Side-chain preferences of a minibinder against a Caldisphaera Mn-dependent transcriptional regulator

A protein surface that mixes exposed aromatic rings with charged and polar groups poses a chemical problem: a binder must cover the rings without stranding the polar groups away from water or a partner. The site examined here, on a Mn-dependent transcriptional regulator from Caldisphaera, is such a surface. All structures and effects on binding are computed rather than measured.

Target sequence: MSVHIKRRGISISLEEYLTTILKEGGNNNWIRFGNIAKSLGTTQASVTEAMQKLAKDGYIYYFPYKGVRLTNKGNELASSIVEKENEIKNLLIRIGVDEKESEDIACILEHKISDNAVKKLKEFVNKCVSDKNF

Starting 66-residue minibinder: QLFPTPPKNYADFRARYLAELRGQIREYLEANGIEPTEENIERYIPGDVEELIRFAYRIYLEDLAQ

Structure prediction before any mutation:
């Protein structure tokens, strides 16, 4: 068993693949597997496996020699994830975390945090922090 | 959307899918220095292309139903 692979890497969730496709313009354009692999720091073999799962569940179209593009279902899910990421990022900025760190944390946290927890955090921040920031 | 106008049926979808695929194969061959003859294009069509088209059509129909 290769310990360095398991300790250094975290499996890229299918949600991260979807949001990456959206951020690359996959709601309107075809995105090549190589670009996805580069963006996520992973192998084309891993991308192929993930794209097969996403296509099977109806989140993407696949076209040989061209790549992948979001279905309406895929776009709706990816968009909702990105909207939640942006909400978390903005809350972190309001409490004083810099933009880059806020973005990094929001990307990770979105996959773990419930909509209710985000709501509660937003309510707390609104009570304790002025809406006028920087 | 996936195509400029909605395909009328499976046969229309299949024809458009194949036309697009052949265009992409031509670009691939040209980028790799292979003359895009009909024989060469046919060689690069995936062996499971009919399964790929049926799968894509199912996804397309599901997408329309949303």

Each round mutates the parent sequence, meaning the best binder so far, and is compared with it.

In round 1, the Q24N/L52W change increases the binder's predicted affinity for the target. In binder helix 3, L52 touches only target Y62, whereas W52 also reaches target Q52, A55 and K56. In helix 1, N24 keeps the glutamine's contact with target K66 and adds Y65. The broad indole plausibly helps by spanning a target helix and strand, although the two mutations are not separated here. Both enter the parent sequence.

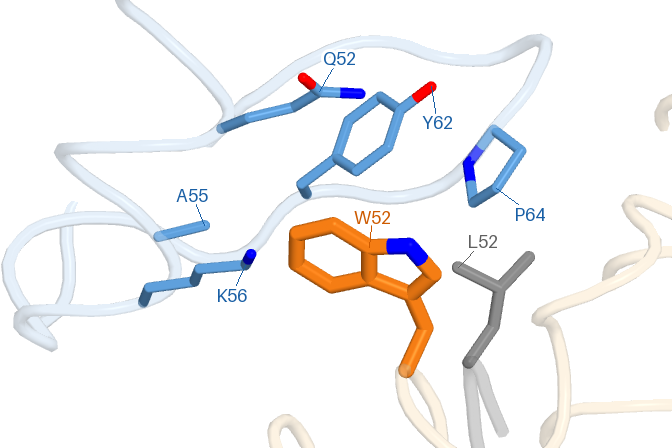
L52W near target Q52, A55, K56 and Y62, with the old side chain gray, the new one orange and target residues blue. Here and below, any dashes link polar atoms that lie close in one sampled model; the discussion ignores those that don't recur across predictions.

Round 2 tests L21N/I59L, and predicted affinity is diminished versus the parent sequence. Binder L21 lies against P64 and Y65 of a target loop, while N21 meets target W30 and F63 instead. Binder L59 keeps target G58 and Y61 but loses T71, and binder Y44 loses its backbone hydrogen bond to target Y65. A polar amide may cover the loop poorly, but either mutation could be responsible. Neither is kept.

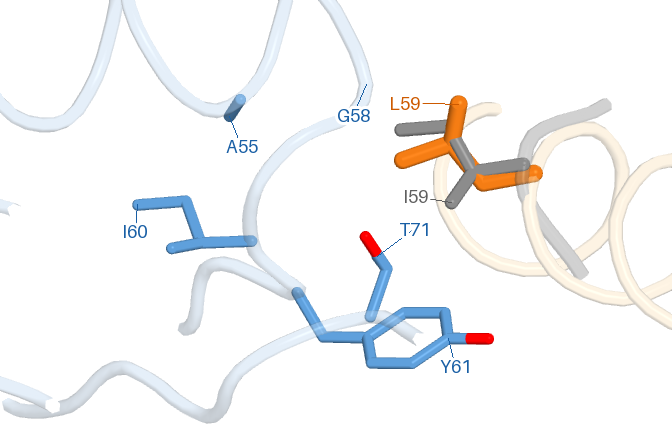
I59L near target G58, Y61 and T71.

For the Y17F/L21Q variant of round 3, modelled binding deteriorates sharply. Binder F17 touches target F63 as the tyrosine does, but Q21 holds only target P64, giving up the leucine's contact with Y65. The loss of nonpolar cover on that ring is a plausible cause, though this pair alone cannot exclude the missing hydroxyl. The parent sequence stands.

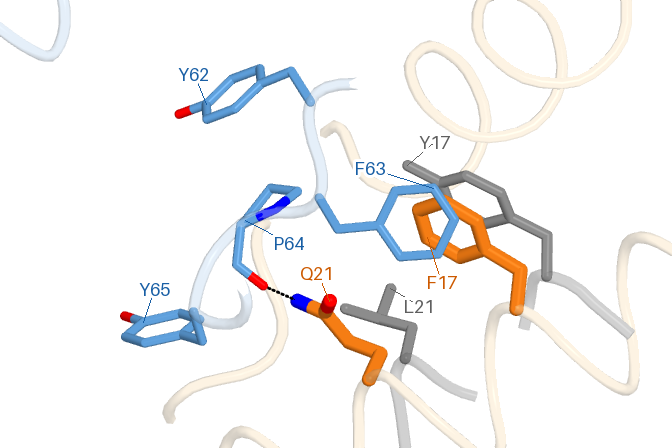
Y17F/L21Q near target F63, P64 and Y65.

In round 4, the F55H variant's predicted binding parallels that of the parent sequence. Either ring rests against target K56, although binder W52 loses its own contact with that lysine in the variant. The position appears to tolerate a smaller, more polar ring without benefiting from it, and the mutation is not adopted.

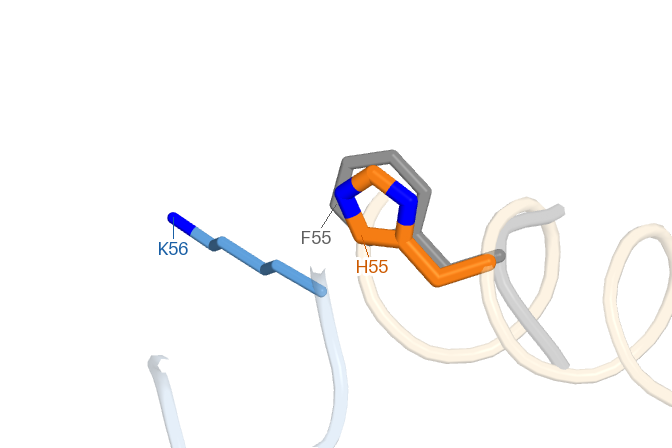
F55H beside target K56.

In round 5, the F55I change increases computed affinity. Isoleucine contacts target K56 just as phenylalanine does, so the contacts do not explain the gain. A compact, branched aliphatic group may fit the hydrocarbon stem of the lysine better than either ring tried here. F55I joins the parent sequence.

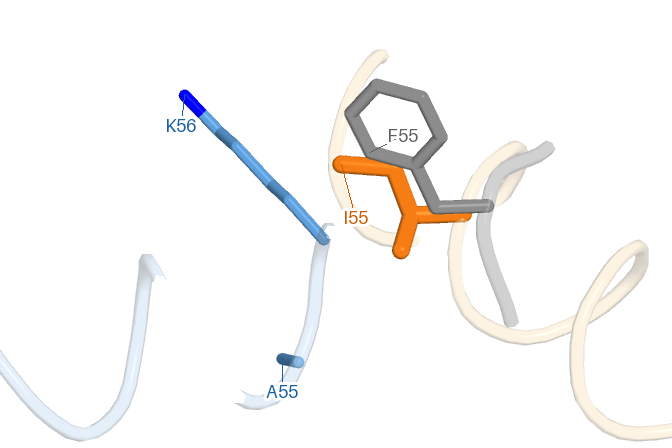
F55I near target A55 and K56.

Round 6 introduces Y28T/D63L, and predicted affinity is greatly diminished. In the parent sequence, binder Y28 leans on target Y65, while binder D63 hydrogen-bonds to target Y61 and the N72 backbone and touches T71. The variant cannot be placed reliably on the target, so its contacts are unknown. Threonine has less reach than tyrosine and a leucine side chain cannot form hydrogen bonds, so either loss could matter. The pair is discarded.

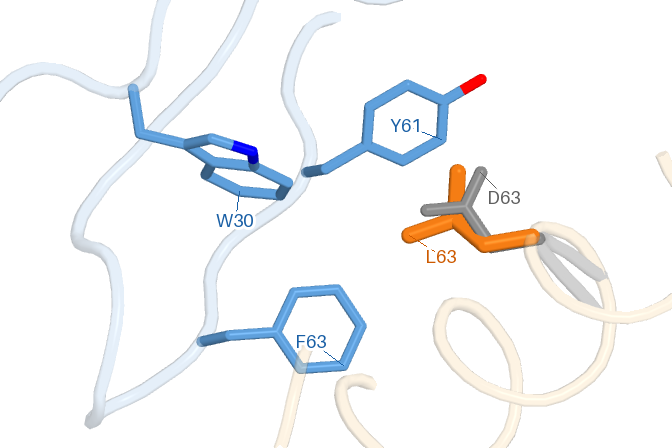
D63L, with the old binder laid onto the new pose, near target W30, Y61 and F63.

For the E20M/Y60L variant of round 7, binding is expected to persist unchanged. Binder M20 preserves the glutamate's contact with target F63 but not its salt bridge to K66. Binder position 60 only grazes target Y61 with either side chain. The salt bridge seems replaceable, unless the two mutations offset each other. Neither is carried forward.

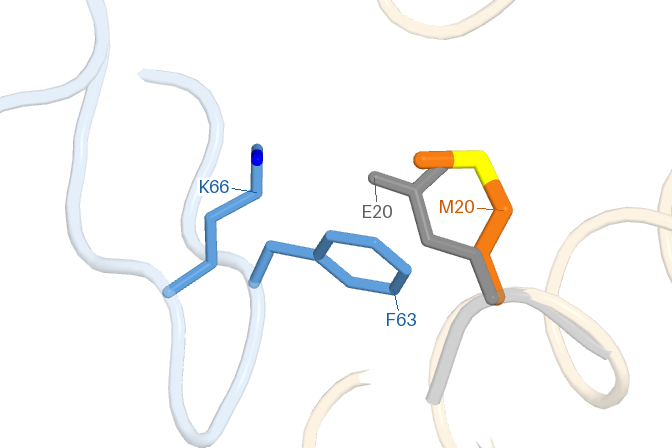
E20M near target F63 and K66.

In round 8, the E20Y variant's predicted binding falls far below that of the parent sequence. Like methionine, tyrosine touches target F63 and forfeits the salt bridge to K66, so the contacts do not account for the difference. A rigid, bulky ring may fit badly where a flexible chain can adapt. Binder E20 stays.

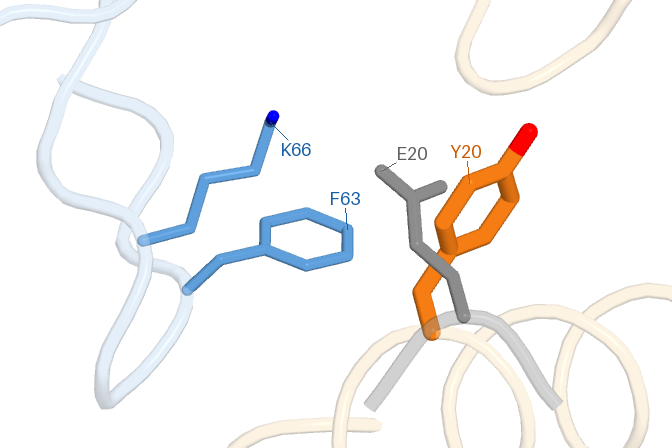
E20Y near target F63 and K66.

In round 9, the E20L/Y28R change decreases modelled affinity. Binder L20 remains on target F63 without the salt bridge, and R28 takes over the tyrosine's contact with target Y65, while binder Y44 no longer lies against that residue. Branching at position 20 or poorer enclosure of the target tyrosine could each contribute. Both mutations are dropped.

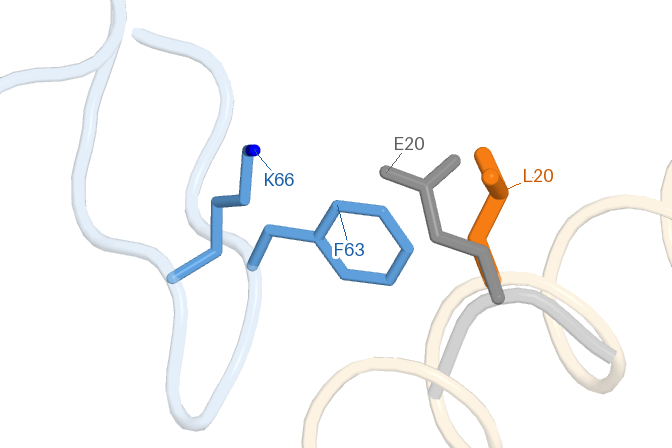
E20L near target F63 and K66.

Round 10 tests I25F, and computed affinity is greatly diminished. Binder I25 touches target Y65, and F25 reaches P64 as well, but its neighbours lose ground. Binder L21 leaves target Y65, binder Y44 loses its backbone hydrogen bond to the same residue, and binder P46 leaves target P64. The larger ring probably crowds a closely fitted pocket around the target loop, and isoleucine is kept.

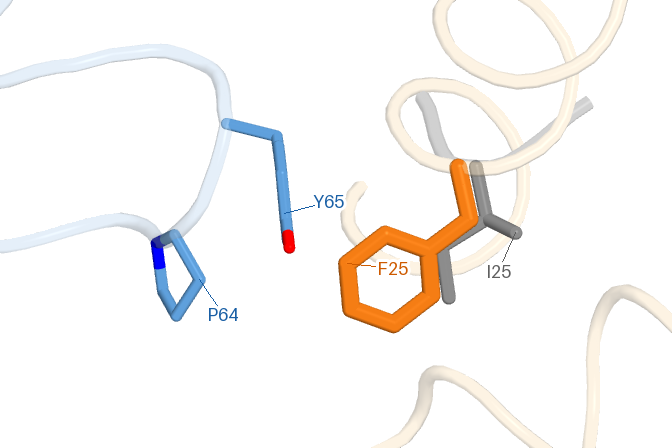
I25F near target P64 and Y65.

For the Y17F variant of round 11, predicted binding is essentially unchanged. Binder F17 keeps target F63 and adds P64, while binder Y44 loses a contact with target Y65. The hydroxyl appears dispensable, which points to L21Q as the likely liability in round 3, although the parent sequence has since changed at position 55. Y17F is not adopted.

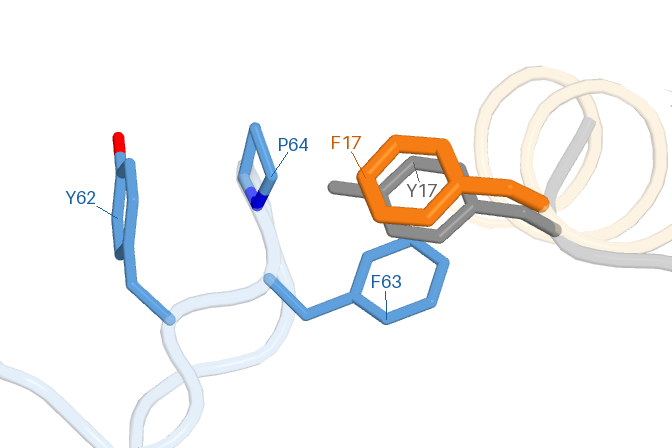
Y17F near target Y62, F63 and P64.

In round 12, the W52Y variant underperforms the parent sequence in modelled binding. Tyrosine touches target Y62 and P64 but abandons Q52, A55 and K56 on the target helix, and binder I55 also loses target K56. An aromatic ring alone thus seems insufficient, with the larger indole needed to bridge helix and strand. Binder W52 remains.

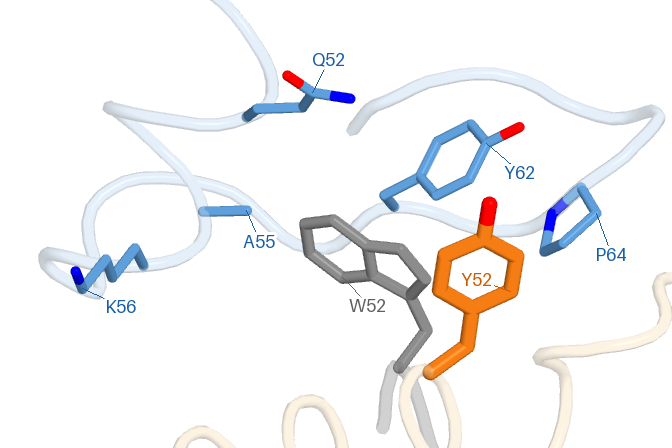
W52Y near target Q52, A55, K56, Y62 and P64.

In round 13, the D63Q change does not appreciably alter predicted affinity. Glutamine preserves the hydrogen bonds to target Y61 and the N72 backbone, along with the T71 contact, though the bond from its own backbone to target N72 is lost. This suggests that hydrogen bonding matters more here than negative charge. The parent sequence keeps aspartate.

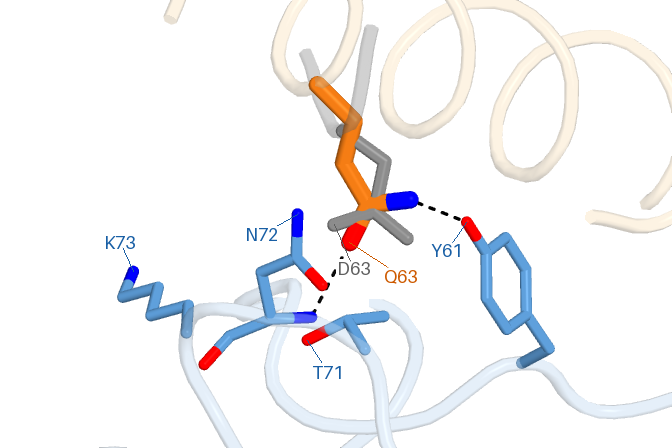
D63Q near target Y61, T71 and N72.

Round 14 combines E20M/W52D, and expected affinity is greatly diminished. Binder M20 again touches target F63 without a salt bridge. Binder D52 merely brushes target P64, leaving the tryptophan's whole patch of target Q52, A55, K56 and Y62. Given round 7, the likelier cause is the short carboxylate, which covers little surface and is costly to remove from water. Neither mutation is kept.

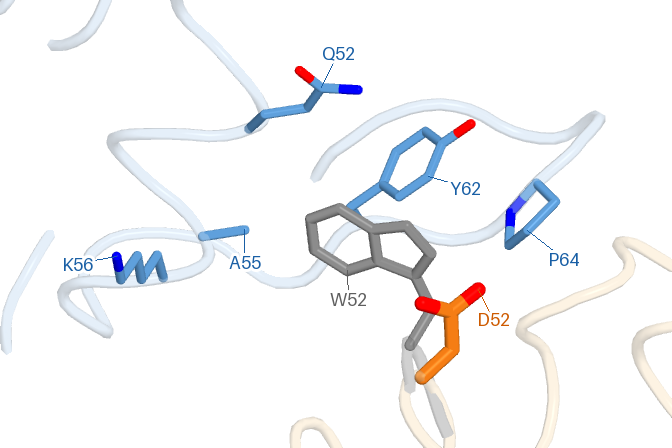
W52D near target Q52, A55, K56, Y62 and P64.

For the E20M variant of round 15, binding is predicted to persist unchanged. Contact with target F63 survives and the salt bridge to K66 disappears, perhaps offset by methionine's nonpolar contact with the ring. This single mutation implicates W52D in the preceding loss, but is not itself carried forward.

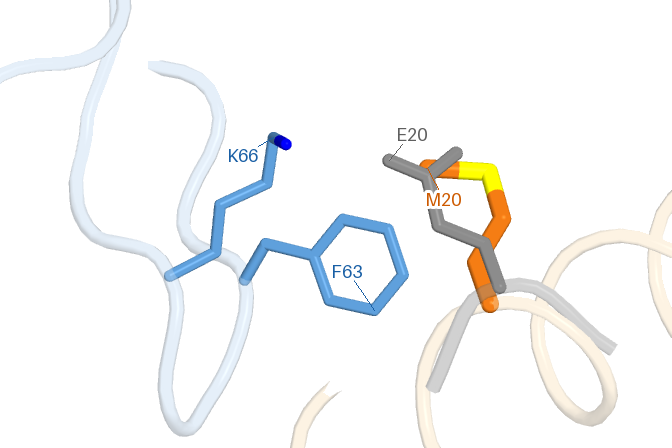
E20M beside target F63 and K66.

In round 16, the L21W/N24E variant's computed binding falls far short of the parent sequence. Binder W21 shifts from target P64 and Y65 to F63 and P64, while E24 trades target Y65 for K66. Binder Y44 and P46 also lose contact with target Y65 and P64, respectively. As with I25F, added bulk may disturb the fit around the loop, though the share of N24E is unresolved. Both are discarded.

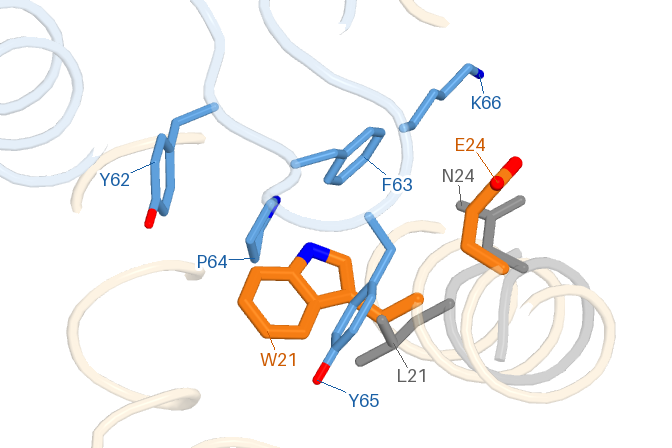
L21W/N24E near target F63, P64, Y65 and K66.

In round 17, the N24Y change leaves predicted affinity about the same. Binder N24 touches only target Y65 in the current parent sequence, whereas Y24 spreads over target F63, Y65 and K66. Binder E20 meanwhile loses its salt bridge to that lysine. The changes may cancel, or both may matter little. Asparagine stays.

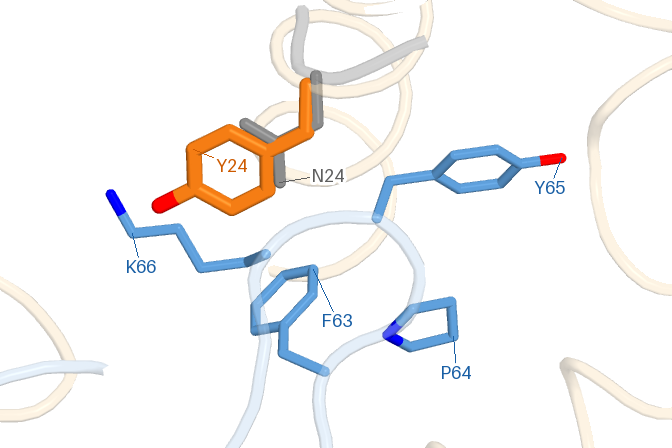
N24Y near target F63, Y65 and K66.

Round 18 tests L21A/W52D, and modelled affinity is greatly diminished. Binder A21 reaches target P64 but not Y65, and D52 retains only target Y62. Further along helix 3, binder I55 leaves target K56, and binder D63 no longer rests against target Y61 and T71. Both mutations remove nonpolar surface, which probably loosens the interface in separate places. The parent sequence is unchanged.

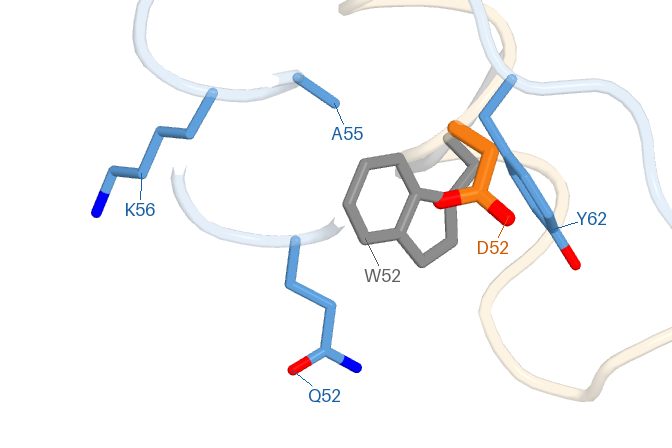
W52D near target Q52, A55, K56 and Y62.

For the I59A variant of round 19, binding is predicted to improve. Binder I59 touches target A55, G58, Y61 and T71, whereas A59 touches only Y61 but gains a backbone hydrogen bond to it. Binder Y17 gains a hydrogen bond to the target Y62 backbone, and binder I55 replaces W52 against target A55. The small methyl group may let helix 3 settle closer to the target strand. I59A is kept.

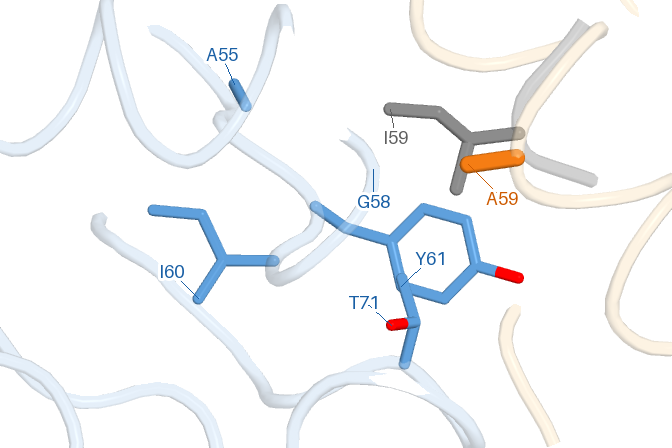
I59A near target A55, G58, Y61 and T71.

The best design overall is Q24N/L52W/F55I/I59A. It is predicted to bind far better than the starting minibinder, and its interface is modelled with confidence.

Final sequence: QLFPTPPKNYADFRARYLAELRGNIREYLEANGIEPTEENIERYIPGDVEEWIRIAYRAYLEDLAQ

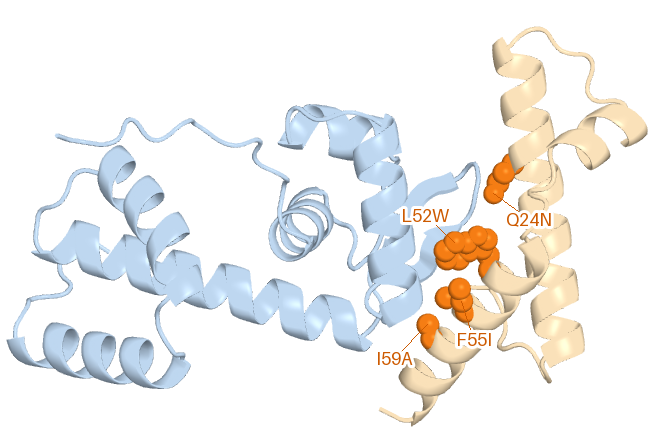
The whole final complex, with the target pale blue, the binder pale orange and side chains that differ from the start as orange spheres.

The predictions favor a binder that closely encloses target P64 and Y65, here through binder L21, I25, Y28, Y44 and P46. Medium-sized aliphatic side chains suit positions 21 and 25. Phenylalanine at 25 fares far worse, and every variant with a polar, tiny or bulky residue at 21 loses ground, although each carries a second mutation. Near target F63, binder position 17 accepts tyrosine or phenylalanine, 24 accepts asparagine or tyrosine, and 20 accepts flexible glutamate or methionine but not tyrosine.

Along binder helix 3, the predictions favor tryptophan at 52 to span target Q52, K56 and Y62, isoleucine at 55 against target K56, and alanine at 59 against target Y61. Binder position 63 suits a hydrogen-bonding residue, aspartate or glutamine, facing target Y61 and N72. The main things to avoid are a smaller or acidic side chain at binder position 52 and extra bulk that displaces neighbours from the target loop.